# Substitutions in a minibinder against a ferredoxin

The starting design is a 94-residue helical minibinder that rests its second and third helices against a 4Fe-4S ferredoxin from Desulforapulum autotrophicum.

Target: MQERRKLPTGVRGGGRSVNTMQKKLEIDLSECVLCDICVELCPHVFRKNDANYIELVESDSYPEEDINDIIRSCRGHCIEWIEET

Starting design: PPSPKVMAVIKYFVQLILVFRKKGVPESKIRTAIMLLKNFKEDPNAEENADAAMRLARKLAKLALPPEDVEEVEELEVTDEEAERLAKLFIAQQ

The predicted pose of the binder on its target:
Amino acid sequence: MQERRKLPTGVRGGGRSVNTMQKKLEIDLSECVLCDICVELCPHVFRKNDANYIELVESDSYPEEDINDIIRSCRGHCIEWIEET
Amino acid sequence: PPSPKVMAVIKYFVQLILVFRKKGVPESKIRTAIMLLKNFKEDPNAEENADAAMRLARKLAKLALPPEDVEEVEELEVTDEEAERLAKLFIAQQ
Repeated sequence: MQERRKLPTGVRGGGRSVNTMQKKLEIDLSECVLCDICVELCPHVFRKNDANYIELVESDSYPEEDINDIIRSCRGHCIEWIEET
Repeated sequence: PPSPKVMAVIKYFVQLILVFRKKGVPESKIRTAIMLLKNFKEDPNAEENADAAMRLARKLAKLALPPEDVEEVEELEVTDEEAERLAKLFIAQQ
């Protein structure tokens, strides 16, 4: 019997969370050419740590349009949206 | 030759870099402008990505300059020939 994923009837607290589609940023540092475009353009999302690597800053929201523009401009293709399940 | 849309982006970057150097903007910002310009010129899809590149160029301008100096960038009018020459020069100096 295949189990179908569905919301609980009547908002039951039955231990199954509602899956919302989320995406998160990931940085593949092995492809990063350290151009600093992302850090300079979106310092609220990206920063350079003491080891000179790019890391994400925790944020209440992501400026998707700016990030997408940066992704288009990053020739190393080191920044991408990853779907979370 | 680049389309008018692609050329407008190249001109804006060149003008931005000229103003950045004139105003003594930190080298990190100048390097970023040059890297954006280089990436755009090397982009096989530059026409499709021109609006994105222009938005990033304007964002960088606003981050680094007061409003009156941002206006100076937009009021410069380099020729197509000057823009290509200066773009190559700026990129080569990296």

On binder helix 2, Thr32, Met35 and Leu36 cover target Ile37, Lys29 pairs with target Glu40, and Asn39 hydrogen-bonds to the backbone of target Ser73. On helix 3, Leu56, Leu60 and Leu63 surround target Leu41, while Arg55 and Lys59 pair with target Asp69 and Asp66, respectively.

All structures and outcomes here come from computation, not from measurements of affinity. Each design is built on and compared with the best so far, called the current lead.

## Alanine 8 to glutamate, glutamate 84 to leucine

With Glu8 and Leu84, predicted affinity is higher, and this design becomes the current lead. Neither position makes steady target contact before or after. Binder Arg31 gains hydrogen bonds to the backbone of target Leu34 and Cys35, so the benefit may be indirect.

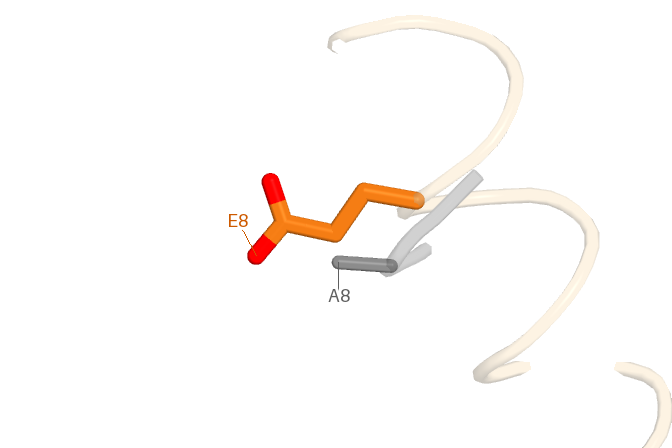
Alanine 8 to glutamate, with no target residue near enough to draw; close-ups show old side chains gray, new ones orange and target residues blue. Throughout, dashed lines are the polar contacts of just the one model drawn; only those that persist from model to model count as bonds in the text.

## Aspartate 43 to lysine, leucine 56 to lysine

Lys43 and Lys56 are expected to hurt badly, and no reliable pose emerges. Leu56 packs against target Leu41, Asp69 and Ile70, a partly nonpolar site where burying a charge is probably costly. Lys43 may also repel target Arg72, which Asp43 only grazes.

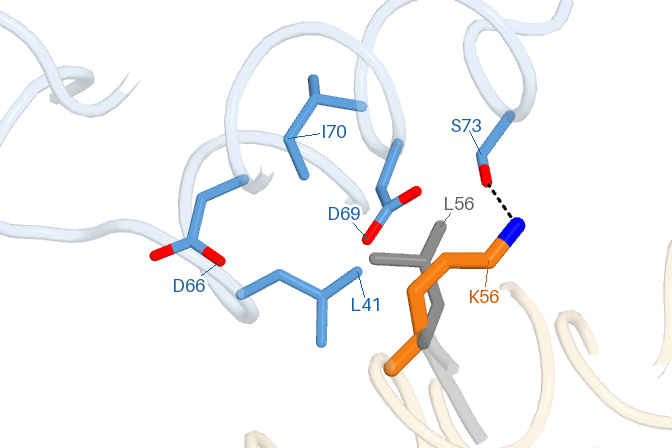
Leucine 56 to lysine, beside target Leu41, Asp69 and Ile70.

## Methionine 35 to valine, leucine 56 to tryptophan

Predicted affinity falls sharply with Val35 and Trp56, leaving the binder's placement uncertain. Valine may be too short to replace Met35 against target Cys35 and Ile37, and tryptophan too bulky for the space leucine fills.

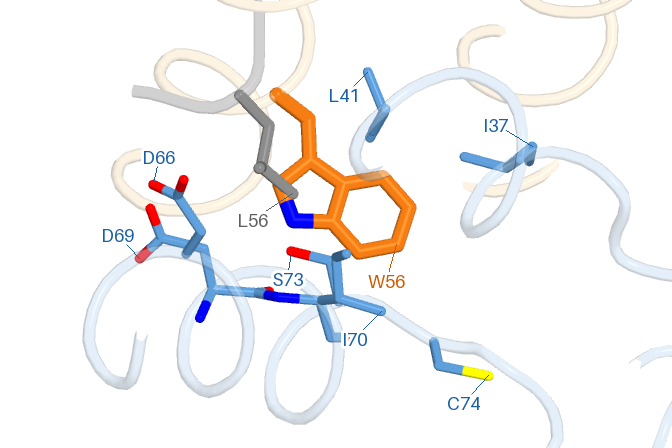
Leucine 56 to tryptophan, near target Ile37, Leu41 and Ile70.

## Methionine 35 to glutamine, leucines 56 and 60 to phenylalanine

Gln35, Phe56 and Phe60 are predicted to destabilize the complex greatly. Without a dependable pose, the cause is conjecture: aromatic rings may crowd target Leu41 where the leucines fit, while glutamine brings a polar group to target Ile37.

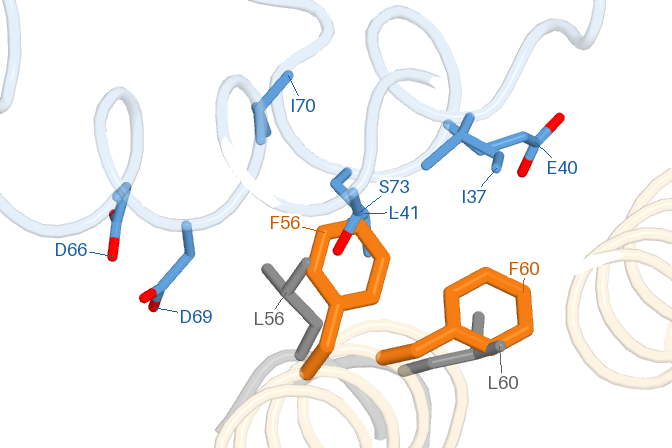
Leucines 56 and 60 to phenylalanine, around target Leu41 and Ile70.

## Alanine 52 to serine, leucine 56 to asparagine

Ser52 with Asn56 is expected to hurt. Both hydrogen-bond to target Asp69, the asparagine through that residue's backbone. However, position 52 stops packing on target Arg72, position 56 loses target Ile70, and binder Arg31 loses its backbone bonds and its salt bridge to target Asp36. The new bonds apparently do not compensate.

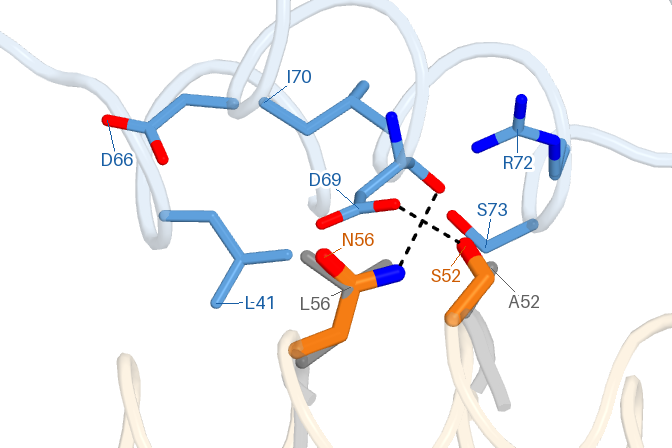
Alanine 52 to serine and leucine 56 to asparagine, by target Asp69, Ile70 and Arg72.

## Lysine 29 to arginine, arginine 31 to isoleucine, arginine 55 to aspartate

The design with Arg29, Ile31 and Asp55 has far lower predicted affinity and no trustworthy pose. Position 29 stays positive, but isoleucine cannot reproduce Arg31's polar bonds, and Asp55 would set a negative charge against target Asp69, the arginine's salt-bridge partner.

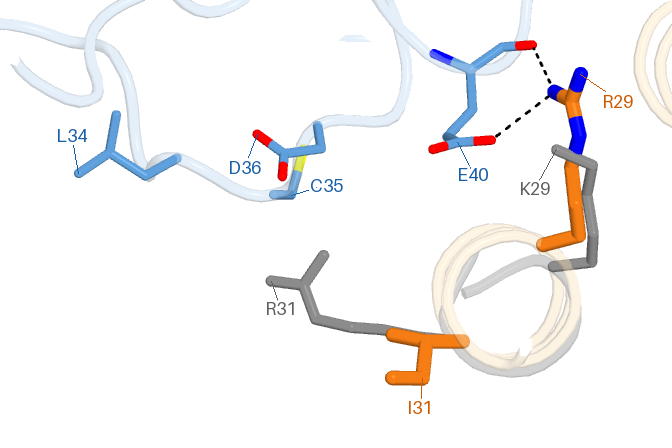
Lysine 29 to arginine and arginine 31 to isoleucine, near target Leu34, Cys35, Asp36 and Glu40.

## Glutamate 8 to alanine, threonine 32 to valine, lysine 88 to glutamate

Ala8, Val32 and Glu88 are predicted to destabilize the complex. Valine keeps threonine's packing on target Ile37 and Glu40, and the other positions stay off the interface. Binder Ser28 gains a hydrogen bond to target Glu40, but Arg31's backbone bonds and Glu42's salt bridge to target Arg75 disappear, which may explain the decline.

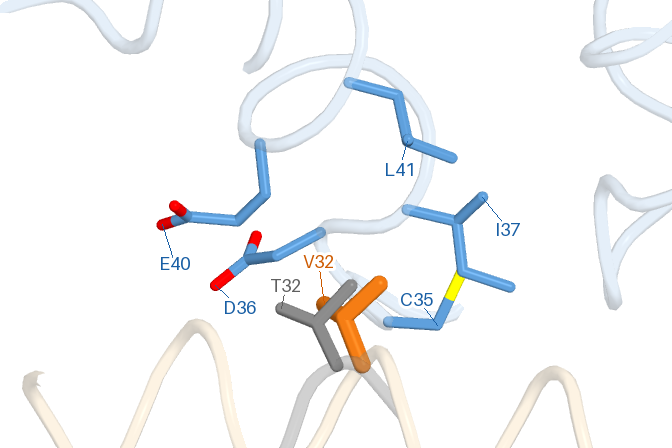
Threonine 32 to valine, against target Ile37 and Glu40.

## Arginine 31 to alanine, arginine 55 to serine

Predicted affinity is lower with Ala31 and Ser55. Alanine loses the grip on target Leu34, Cys35 and Asp36, and serine offers target Asp69 a hydrogen bond in place of a salt bridge. Binder Glu48 and Asn49 pick up target Arg72, but this acidic site seems to prefer the long, positive side chains.

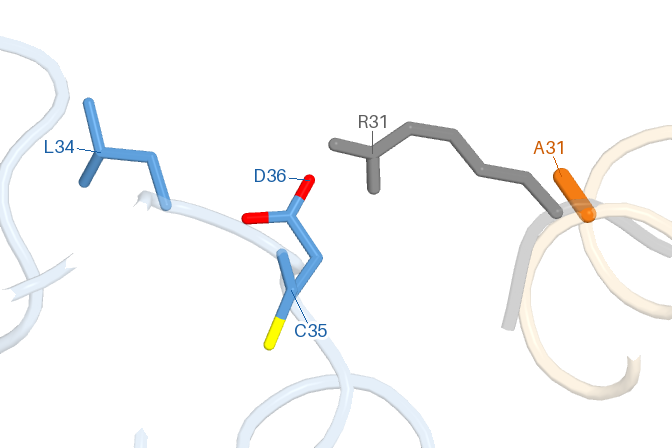
Arginine 31 to alanine, opposite target Leu34, Cys35 and Asp36.

## Arginine 55 to tyrosine, leucine 63 to proline

A large drop in predicted affinity follows Tyr55 and Pro63, with no clear binding pose. Tyrosine lacks the charge to pair with target Asp69, and proline may distort helix 3 where Leu63 meets target Leu41.

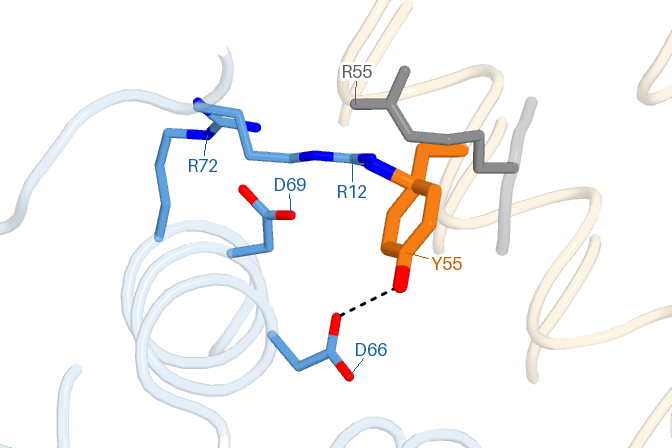
Arginine 55 to tyrosine, near target Asp66, Asp69 and Arg72.

## Methionine 35 to aspartate, leucine 56 to asparagine

Asp35 and Asn56 are expected to hurt severely. Asparagine hydrogen-bonds to target Ser73 and the Asp69 backbone but again gives up target Ile70. Aspartate loses target Cys35 and puts a charge against nonpolar target Ile37, probably a poor match. Binder Arg31's polar bonds also go.

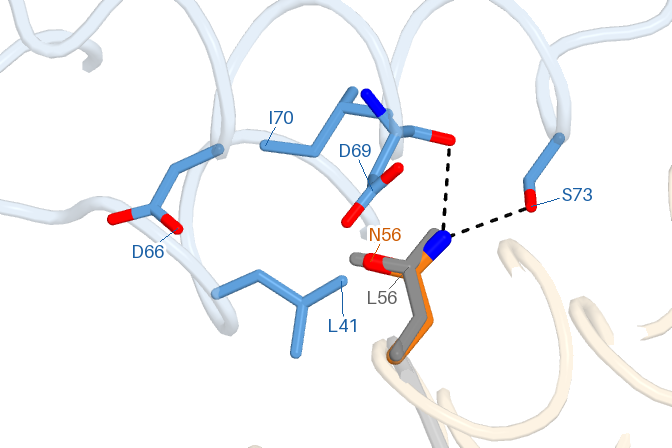
Leucine 56 to asparagine, among target Leu41, Asp69, Ile70 and Ser73.

## Aspartate 51 to proline, leucine 63 to methionine

Pro51 and Met63 are predicted to stabilize the complex, making this design the current lead. Position 51 stays off the interface. Methionine keeps leucine's contact with target Leu41, which binder Leu36 now also reaches. Packing there may be closer, though either substitution could be responsible.

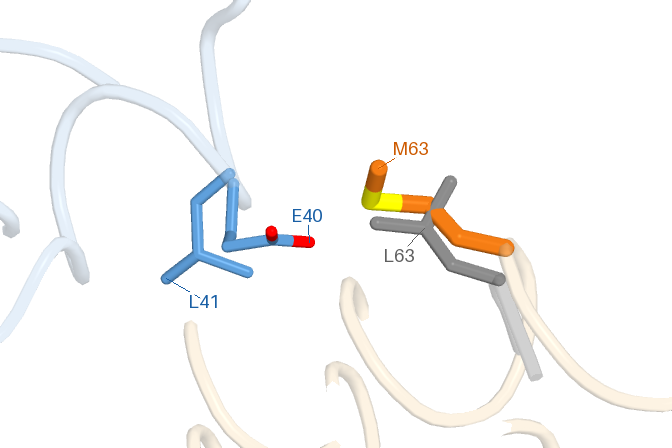
Leucine 63 to methionine, beside target Glu40 and Leu41.

## Threonine 32 to asparagine, arginine 55 to lysine

With Asn32 and Lys55, predicted affinity is much lower and the pose is unresolved. Asparagine lacks threonine's methyl group for packing on target Ile37. Lysine keeps the charge but may not span target Glu65 and Asp69 as Arg55 does in the current lead.

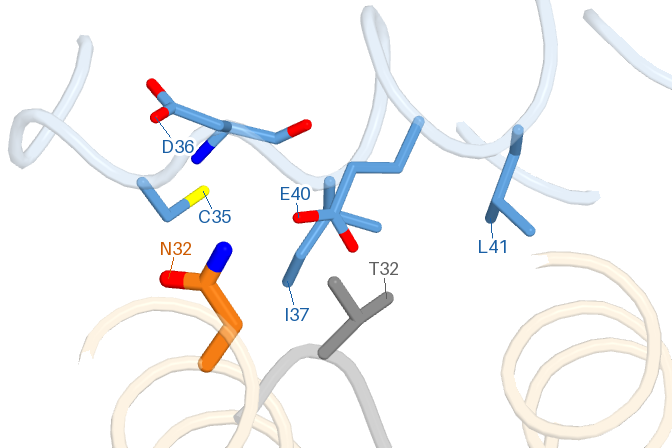
Threonine 32 to asparagine, by target Ile37 and Glu40.

## Leucine 36 to glutamate, glutamate 42 to leucine, leucine 56 to tryptophan

Glu36, Leu42 and Trp56 are predicted to be strongly destabilizing, and the binder finds no convincing placement. Glutamate would bring charge to target Ile37 and Leu41, leucine cannot keep Glu42's salt bridge with target Arg75, and tryptophan again risks crowding.

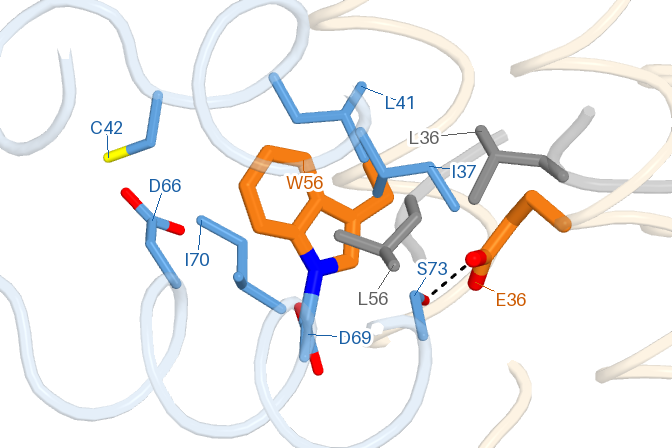
Leucine 36 to glutamate and leucine 56 to tryptophan, near target Ile37, Leu41 and Ile70.

## Lysine 22 to glutamate, lysine 41 to leucine, alanine 57 to glycine

Glu22, Leu41 and Gly57 in the binder are expected to help, and the design becomes the current lead. None of these positions makes steady target contact before or after. Binder Asp43 takes over from Glu42 in pairing with target Arg75 and also packs against it, but the contacts do not reveal which substitution matters.

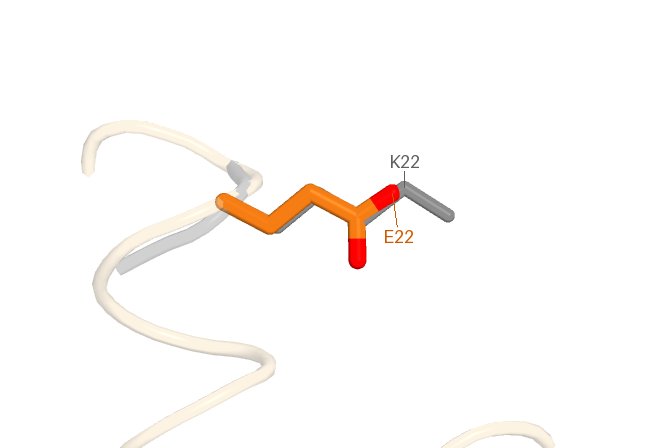
Lysine 22 to glutamate, with no target residue within drawing range.

## Arginine 31 to proline, leucine 36 to glutamate

Predicted affinity plunges with Pro31 and Glu36, and no reliable pose remains. Proline cannot make Arg31's polar bonds and may disrupt helix 2. Glutamate again replaces a leucine that covers target Ile37 and Leu41.

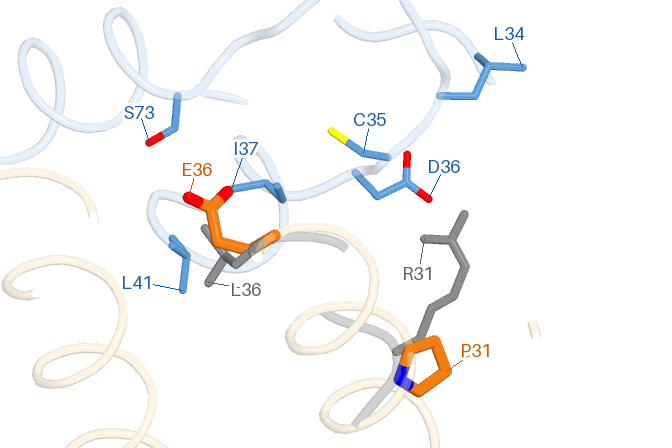
Arginine 31 to proline and leucine 36 to glutamate, laid onto the current lead's pose near target Asp36, Ile37 and Leu41.

## Leucine 56 to asparagine, lysine 59 to tyrosine

Asn56 with Tyr59 is expected to hurt greatly. Asparagine once more trades packing on target Ile70 for hydrogen bonds. Tyrosine still touches target Leu41 but loses the salt bridge to target Asp66. Lysine probably suits this spot by offering both a nonpolar stem and a charged tip.

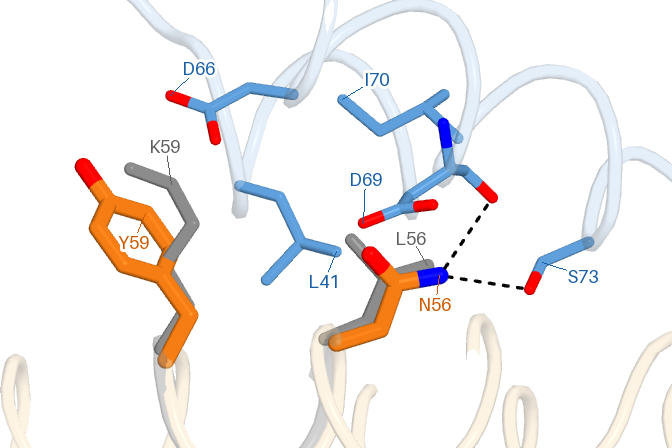
Leucine 56 to asparagine and lysine 59 to tyrosine, by target Leu41, Asp66 and Ile70.

## Serine 28 to lysine, threonine 32 to tryptophan, arginine 55 to phenylalanine

Lys28, Trp32 and Phe55 give far lower predicted affinity, with the pose in doubt. Ser28 only brushes target Glu40, but tryptophan may overfill Thr32's place against target Ile37, and phenylalanine cannot pair with target Asp69.

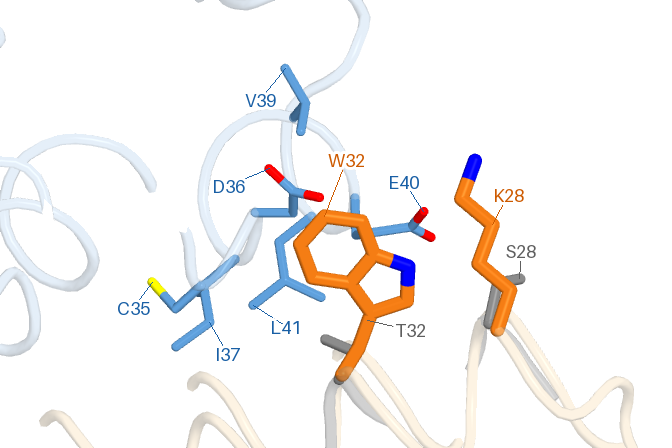
Serine 28 to lysine and threonine 32 to tryptophan, laid onto the current lead's pose near target Ile37 and Glu40.

## Serine 28 to lysine, proline 44 to arginine, leucine 60 to serine

Lys28, Arg44 and Ser60 are predicted to destabilize the complex severely. Lysine gains a salt bridge with target Glu40, but serine scarcely reaches target Leu41, and position 44 loses its faint contact with target Arg75. Binder Arg31's polar bonds vanish too. The losses appear to outweigh the new charge pair.

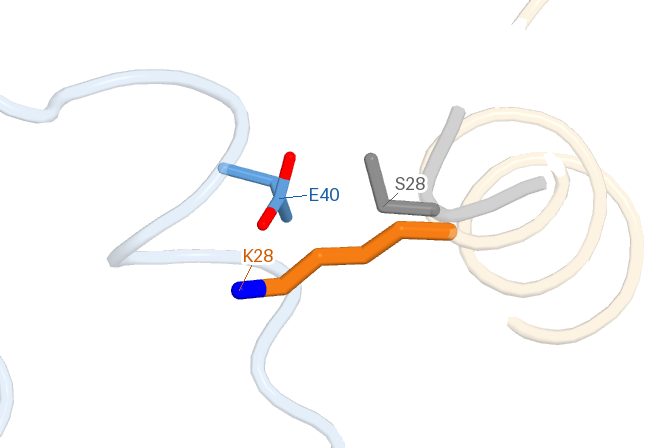
Serine 28 to lysine, next to target Glu40.

## The final design and what the target favors

The best design is the lead that adds binder Glu22, Leu41 and Gly57 to the earlier Glu8, Leu84, Pro51 and Met63. Its interface is confidently modelled, and its predicted affinity is far above the starting design's. Of these substitutions, only Met63 steadily contacts the target.

Final design: PPSPKVMEVIKYFVQLILVFREKGVPESKIRTAIMLLKNFLEDPNAEENAPAAMRLGRKLAKMALPPEDVEEVEELEVTDEEALRLAKLFIAQQ

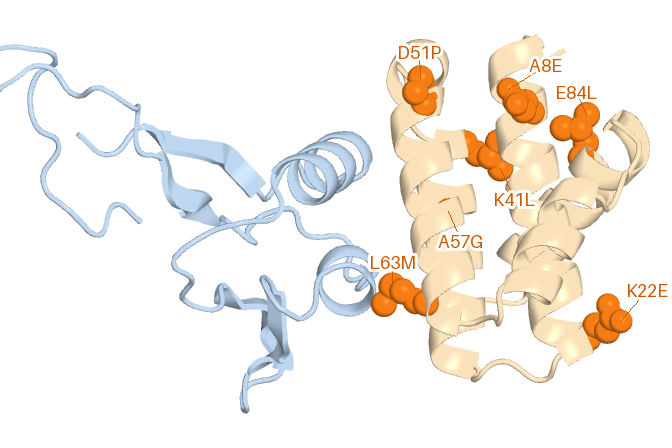
The final complex, with the target pale blue, the binder pale orange and side chains that differ from the start as orange spheres.

Substitutions always come in groups here, so preferences at single positions are inferences. The predictions favor a nonpolar, nonaromatic center over target Ile37, Leu41 and Ile70: binder Met35, Leu36, Leu56, Leu60 and Met63, with a compact Thr32 alongside.

Around that center, they favor complementary charges. Binder Lys29, Arg31, Arg55 and Lys59 pair with target Glu40, Asp36, Asp69 and Asp66, respectively, and binder Asp43 meets target Arg75. Binder Arg31 and Asn39 also hydrogen-bond to the target backbone.

The predictions argue against charged, polar or aromatic replacements in the center, proline at binder positions 31 or 63, and giving up Arg31, Arg55 or Leu56, even in exchange for new hydrogen bonds.